# Editing a nanobody against TfoX

The target is competence protein TfoX from Bacteroidota, possibly a single domain of it.

Target sequence: MEELSKLPNIGKTLAEKLVLIGIENASQLRNTGTENVFIRLKTVDKDACINMLCAIEGAILGIRWHDLEKVRKEELKAFFRMTNIS

Starting nanobody, numbered sequentially: QVQLVESGGGLVQAGDSLTLSCAASGRLDSVAYFGWFRQHPGKEREFVASISVRSGREYYADSVKGRFTISRDDVKNMVYLQMNSLKPEDTAVYYCAALVRETDGGEVYFEDYWGQGTQVTVSS

The predicted pose of the binder on its target:
């Protein structure tokens, strides 16, 4: 948990949720990958939002989520929309 | 405009395998994702699997990971869902979906298209 909270964009609340889904450190986060982490996260947080998805990506890359490249941010928006269409 | 037609549903027994097919037609050049969703009786539709057209990356709901595989044939414009080790809990109407990227006035937005659905029933 503390290791996750040292990553950019990951506060205590998000770190606790990641531990609940079996992601306990930065290596596991990176190996699982942003999209797959988010899919798993939705099993414990039905209201997981696009900002949380971007936060995970930024954490993996070591940057603030506001600094994500435009192309990647659009990819994540498409992914988010696809997993949340009803 | 995208048209999607599912096929391959049916009645099977627990432990069986089944392959669903989705024939896609129309304006496919802007499709970002194809996917499969399912709707259990009395419940909302839920995500099963998706595949990115650009990258080919596949994503799965945890409940089907390791048992289901999504794939595409981009020459034939077919999307498949291979379902292995089927369980009674997999009983649902399965829908093929496409997410199309659109641009209007410099803004990117998405439109979703759906097939009519195909019933999969897994008996005890």
């Amino acid at each position: 948990m503390e290791e996750l909270s040292k990553l950019p964009n990951i506060g205590k609340t998000l770190a606790e949720k990641l531990v609940l889904i079996g992601i306990e450190n930065a290596s596991q986060l990176r190996n699982t990958g942003t999209e797959n982490v988010f899919i798993r996260l939705k099993t414990v947080d039905k209201d997981a939002c696009i900002n949380m998805l971007c936060a995970i990506e930024g954490a993996i890359l070591g940057i603030r989520w506001h600094d994500l490249e435009k192309v990647r941010k659009e990819e994540l928006k498409a992914f988010f929309r696809m997993t949340n269409i009803s | 405009q995208v048209q999607l037609v599912e096929s391959g549903g049916g009645l099977v027994q627990a432990g069986d395998s089944l392959t669903l097919s989705c024939a896609a037609s129309g304006r496919l050049d802007s499709v970002a994702y194809f996917g499969w969703f399912r709707q259990h009786p009395g419940k909302e539709r839920e995500f099963v699997a998706s595949i990115s057209v650009r990258s080919g990356r596949e994503y799965y709901a945890d409940s089907v990971k390791g048992r289901f595989t999504i794939s595409r044939d981009d020459v034939k414009n077919m999307v498949y869902l291979q379902m292995n080790s089927l369980k009674p809990e997999d009983t649902a109407v399965y829908y093929c979906a496409a997410l199309v990227r659109e641009t209007d006035g410099g803004e990117v937005y998405f439109e979703d298209y759906w097939g009519q659905g195909t019933q999969v029933t897994v008996s005890s």

All structures and binding effects here were predicted by computation, not measured in experiments.

## 1. S52E, E58T and T103V

S52E and E58T in CDR2, with T103V in CDR3, were predicted to be beneficial and were carried forward. None of these positions touched the target steadily, before or after. Elsewhere, binder Asp112 gained packing on target Ile85, while Arg54 lost a salt bridge to target Glu75 and Tyr59 a hydrogen bond to target Glu35. The contacts do not explain the gain.

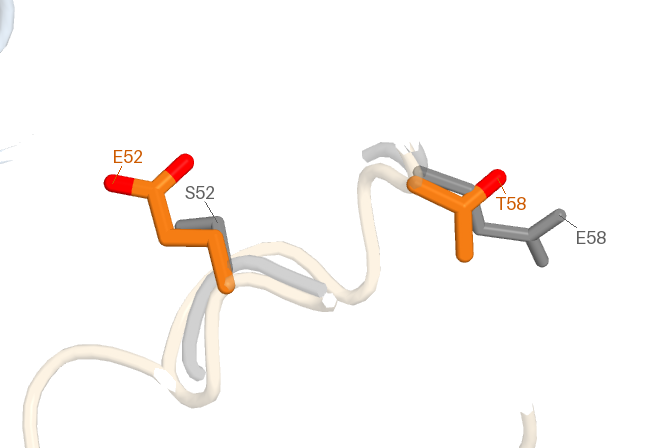
S52E and E58T, with old side chains gray and new ones orange; target residues, blue in close-ups, are too distant to appear. Only one of the repeated predictions is pictured each time, with dashes for its possible hydrogen bonds; only those that persist from model to model count as bonds in the text.

## 2. F34Y

The CDR1 edit F34Y was predicted to be neutral and was set aside. Either ring only grazed target Met82, so the added hydroxyl apparently had little to offer.

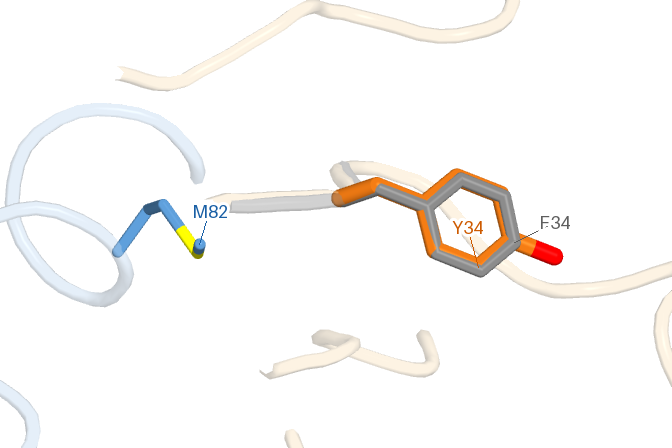
F34Y beside target Met82.

## 3. G35R

G35R, in CDR1, was far inferior by the score. Glycine had scarcely reached target Met82, whereas arginine packed against it and hydrogen-bonded to its backbone. However, framework Phe37 lost Met82, and Phe47 moved onto it from target Thr83. A side chain here probably crowds the existing packing.

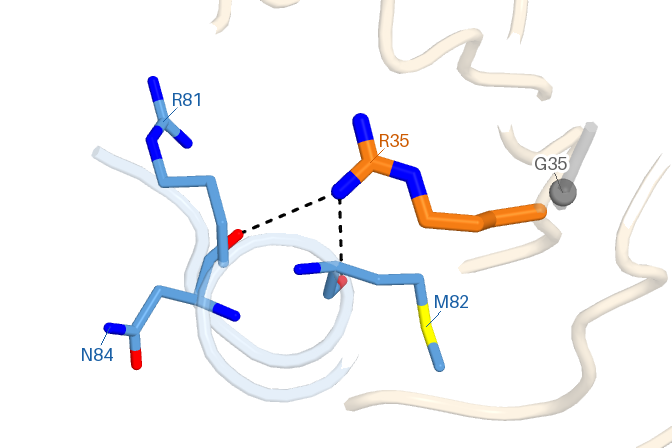
G35R with target Arg81, Met82 and Asn84.

## 4. Y33R, S50Y and A97F

Combining Y33R, S50Y and A97F, one in each CDR, was predicted to be strongly deleterious. No reliable binding arrangement emerged. Binder Tyr33 had covered target Ala78, Phe79 and Met82, with Ser50 and, marginally, Ala97 also meeting Met82. Adding a charge and two rings around this nonpolar patch may have overwhelmed it.

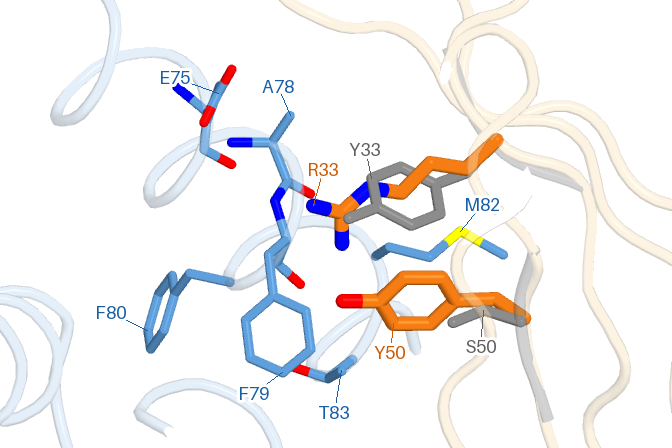
Y33R and S50Y laid onto the earlier pose, near target Ala78, Phe79 and Met82.

## 5. R54M

R54M in CDR2 left the score essentially unchanged and was not kept. Binder Arg54 had already lost its salt bridge, and methionine found no lasting partner either, suggesting that the charge was dispensable.

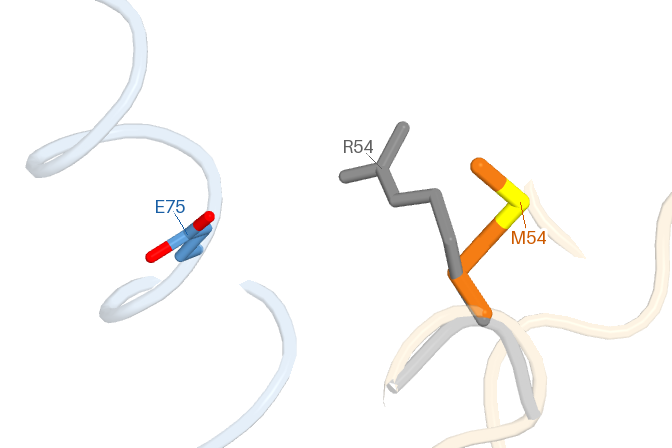
R54M near target Glu75.

## 6. G35L and D112S

The mutant pairing G35L in CDR1 with D112S in CDR3 was far inferior by the score. Binder Asp112 had formed a salt bridge with target Arg81 and packed on Ile85. Both new residues instead met target Met82, as the nanobody shifted and its Tyr33 and Ser50 lost that methionine. Crowding at position 35 is again plausible, though the lost charge could also matter.

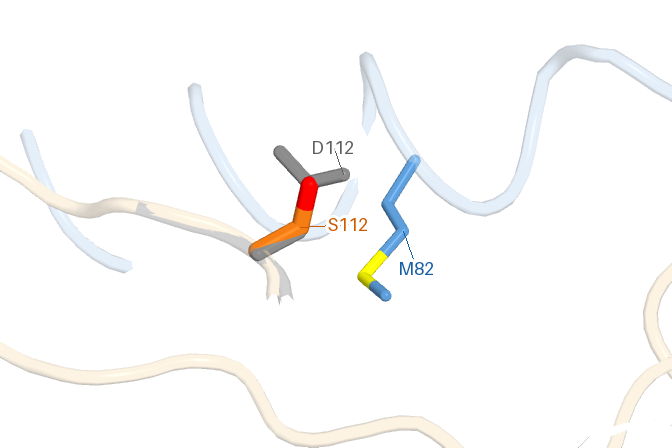
D112S beside target Met82, with the old binder laid onto the new pose.

## 7. S50I

S50I in CDR2 was superior by the score, and this mutant became the best design so far. Serine had packed only on target Met82; isoleucine also reached Phe79. Its branched hydrocarbon probably suited these nonpolar helix residues better than a small hydroxyl, outweighing the loss of binder Phe47's contact with target Thr83.

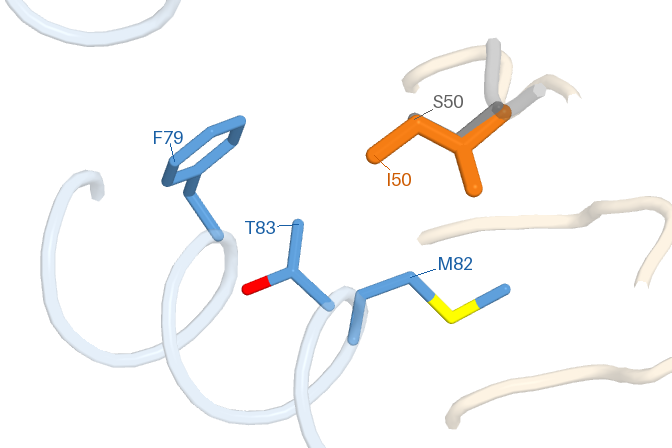
S50I with target Phe79, Met82 and Thr83.

## 8. F110V

Shrinking a CDR3 residue with F110V was predicted to be deleterious. Phenylalanine had spanned target Lys77, Ala78 and Arg81, but valine retained only Arg81. Lysine and arginine have long hydrocarbon stems, which a broad ring can presumably cover more fully.

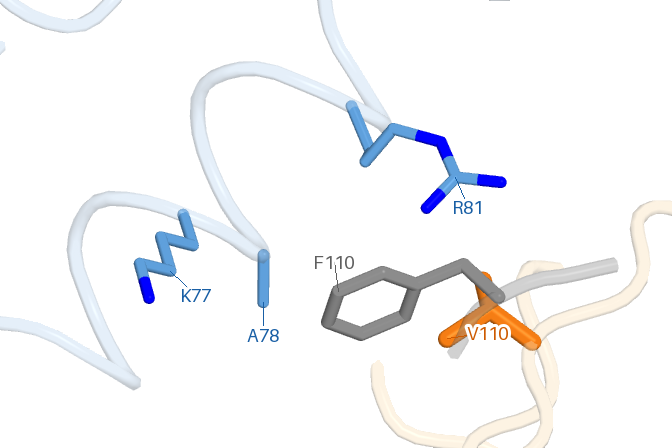
F110V with target Lys77, Ala78 and Arg81.

## 9. L99F

L99F, also in CDR3, was predicted to be strongly deleterious. Leucine had fitted against target Ala78, Arg81 and Met82. Phenylalanine kept Met82 but traded the others for Ile85, and binder Phe110 lost target Lys77 and Arg81. Both side chains are hydrophobic, so shape was the likely problem.

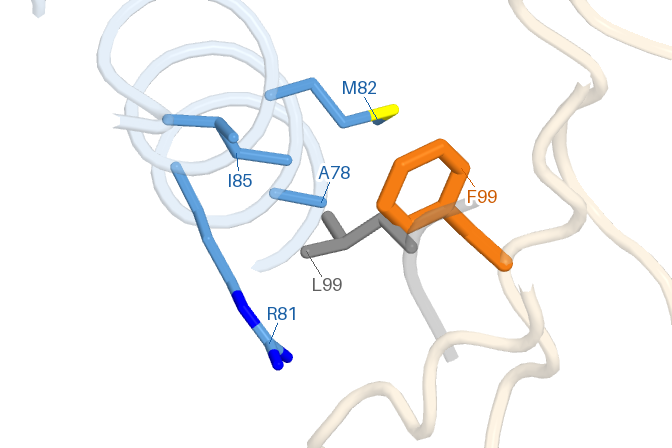
L99F with target Ala78, Arg81, Met82 and Ile85.

## 10. Y59M and A97G

Y59M in CDR2 plus A97G in CDR3 proved inferior by the score. In this comparison, binder Tyr59 hydrogen-bonded to target Glu35 and packed on it, Ile39 and Phe79. Methionine lost that bond and exchanged Ile39 for Asn36, while position 97 stayed marginal. The pose moved, taking binder Tyr33 and Ile50 off target Met82; either edit could have contributed.

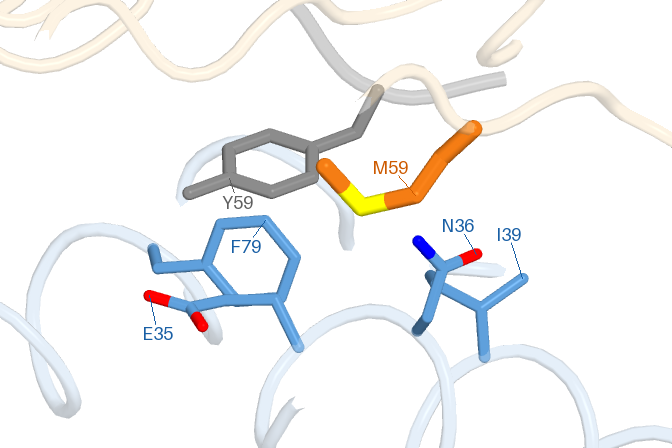
Y59M with target Glu35, Asn36, Ile39 and Phe79.

## 11. Y33W, F34Y and I50W

Y33W and F34Y in CDR1, with I50W in CDR2, gave a far inferior score. Binder Trp33 abandoned the nonpolar patch for a hydrogen bond to target Glu75, and Tyr34 made no stable contact. Trp50 still met target Phe79 and Met82, but the nanobody shifted and its Tyr59 lost target Ile39 and Phe79. The tryptophans were probably too bulky together.

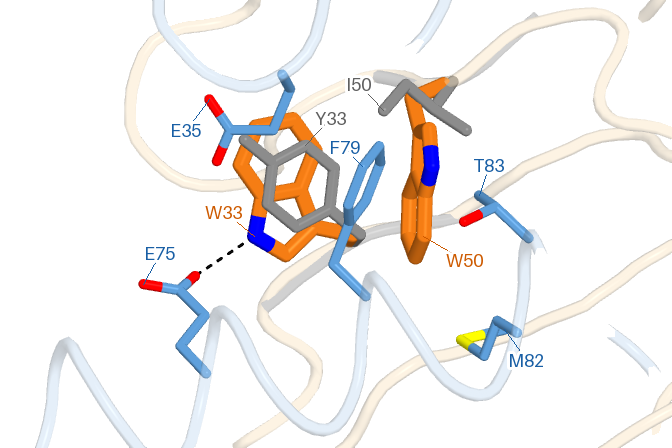
Y33W and I50W near target Glu75, Phe79 and Met82, with the old binder laid onto the new pose.

## 12. Y59Q

On its own, Y59Q in CDR2 was predicted to be deleterious. Glutamine preserved packing on target Glu35, Ile39 and Phe79 but lacked the hydrogen bond to Glu35. Tyrosine's rigid ring and terminal hydroxyl seem better suited to this partly polar surface.

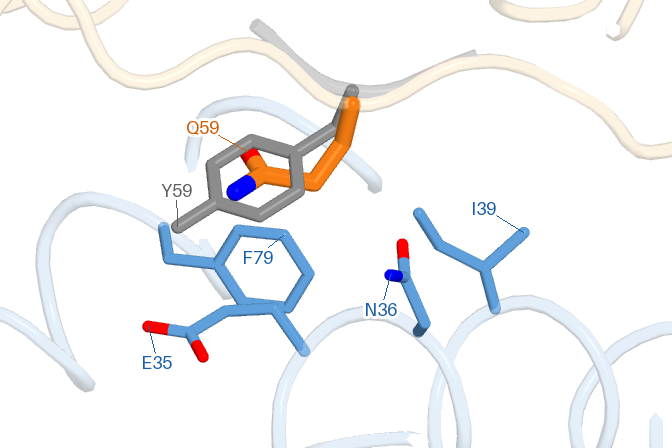
Y59Q with target Glu35, Asn36, Ile39 and Phe79.

## 13. Y33F, Y59A and D112E

Together, Y33F, Y59A and D112E, spread across the CDRs, were predicted to be strongly deleterious. In a displaced pose, binder Phe33 lost target Ala78 and Met82, and Ala59 lost target Glu35 and Phe79. Binder Glu112 formed a salt bridge with target Arg81, which apparently could not compensate for the disrupted packing.

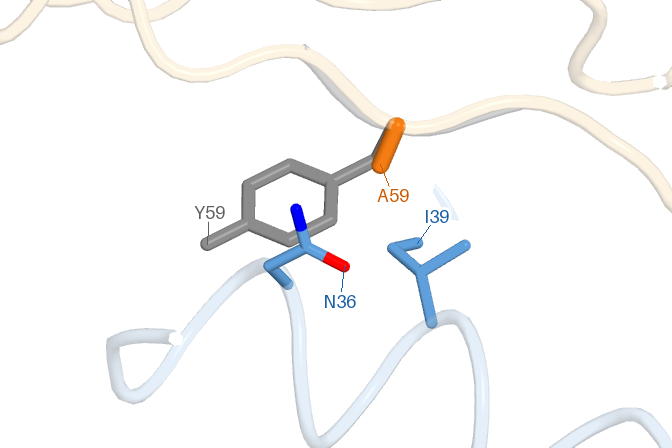
Y59A near target Asn36 and Ile39, with the old binder laid onto the new pose.

## 14. F34Y and D112P

F34Y in CDR1 with D112P in CDR3 was predicted to be beneficial, making this the best design so far. Position 34 still only brushed target Met82. Proline added packing on target Arg81 to aspartate's contact with Ile85, and binder Arg57 gained a salt bridge to target Glu75. Since F34Y alone had been neutral earlier, proline was the likelier contributor, perhaps by adding nonpolar surface or stiffening the loop.

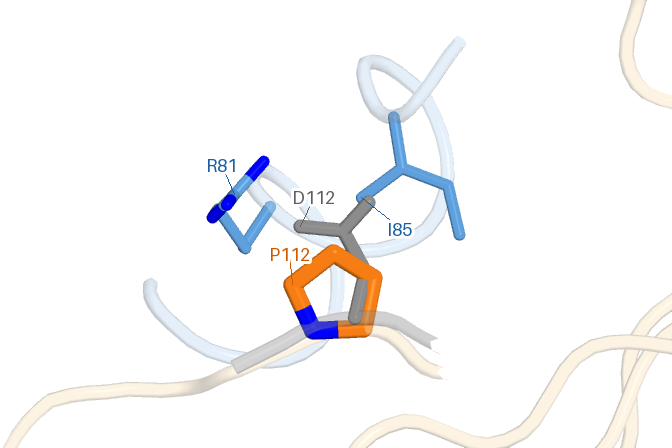
D112P with target Arg81 and Ile85.

## 15. Y59N, A97G and P112A

Y59N in CDR2, with A97G and P112A in CDR3, was inferior by the score. Binder Asn59 replaced tyrosine's packing with a hydrogen bond to target Asn36, Gly97 remained peripheral, and Ala112 lost target Arg81 and Ile85. The nanobody moved, pulling its Tyr33 off target Ala78 and Met82. Collectively, the smaller residues may have left too little to anchor it.

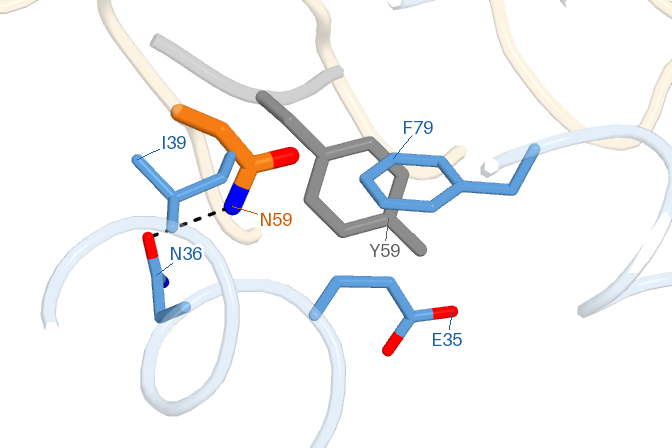
Y59N with target Glu35, Asn36, Ile39 and Phe79.

## 16. I50H and F110M

A strongly deleterious effect was predicted for I50H in CDR2 with F110M in CDR3. Histidine kept target Phe79 and Met82 and added a hydrogen bond to Thr83. Methionine retained only target Ala78, losing Lys77 and Arg81, including a hydrogen bond from the binder's backbone to Arg81. Salt bridges to target Glu74 and Glu75 also disappeared. Losing the ring probably hurt again, though histidine's polarity may share the blame.

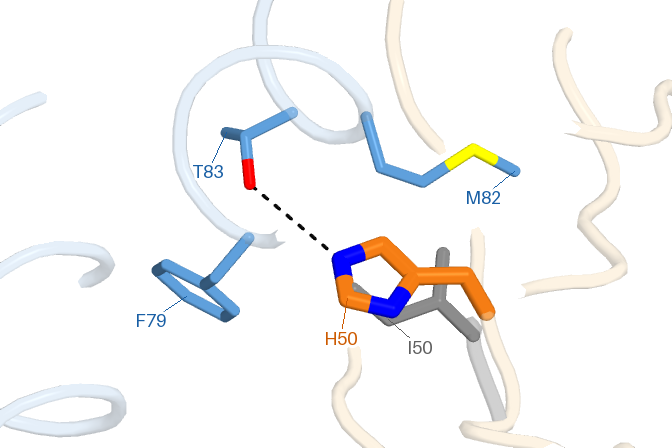
I50H with target Phe79, Met82 and Thr83.

## 17. A97L and F110V

The CDR3 pair A97L and F110V came out far inferior by the score. Leucine pressed on target Met82, which alanine had only skimmed. Valine lost target Lys77 and Arg81 and settled on Glu74, Glu75 and Ala78, while the shift drew binder Tyr33 off Met82. F110V had already been unfavorable alone, and crowding by leucine may have compounded it.

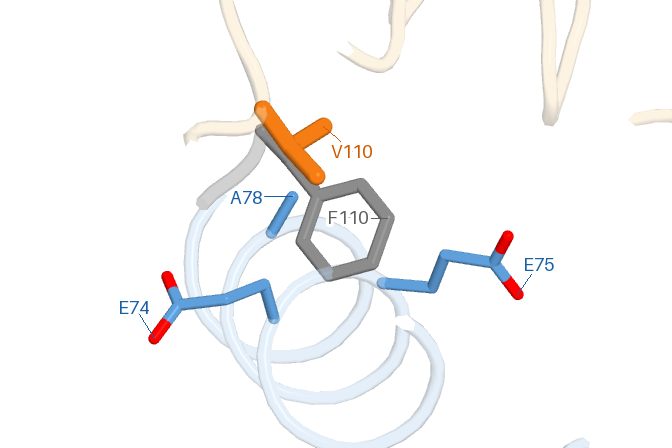
F110V near target Glu74, Glu75 and Ala78, with the old binder laid onto the new pose.

## The resulting design

Mutant 14 was the best overall, carrying F34Y, S50I, S52E, E58T, T103V and D112P. It was far superior to the start by the score, with a confidently predicted interface.

Final sequence: QVQLVESGGGLVQAGDSLTLSCAASGRLDSVAYYGWFRQHPGKEREFVAIIEVRSGRTYYADSVKGRFTISRDDVKNMVYLQMNSLKPEDTAVYYCAALVREVDGGEVYFEPYWGQGTQVTVSS

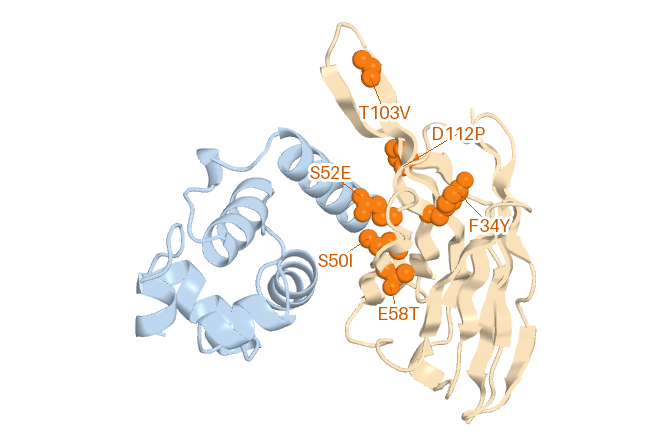
The final complex, with the target pale blue, the binder pale orange and the changed side chains as orange spheres.

## What this target wants

The predictions favor closely fitted nonpolar packing on the target helix bearing Ala78, Phe79, Arg81 and Met82. On the binder, that means Tyr33 across the patch, a medium-sized aliphatic residue such as isoleucine at 50, leucine at 99 and a phenylalanine ring at 110. Binder Tyr59 extends the contact to target Glu35 and Ile39, while Pro112 and framework Phe37 and Trp114 cover target Ile85. Binder Arg57 and Arg101 add salt bridges to target Glu75 and Glu74, though their value was not tested separately.

The predictions disfavor enlarging binder Gly35, putting a ring at 99, or replacing the rings at 59 and 110. Rings at 50 and bulk at 97 also look risky, but were tried only alongside other edits. New hydrogen bonds and salt bridges did not rescue predicted binding when the packing around target Met82 was disturbed.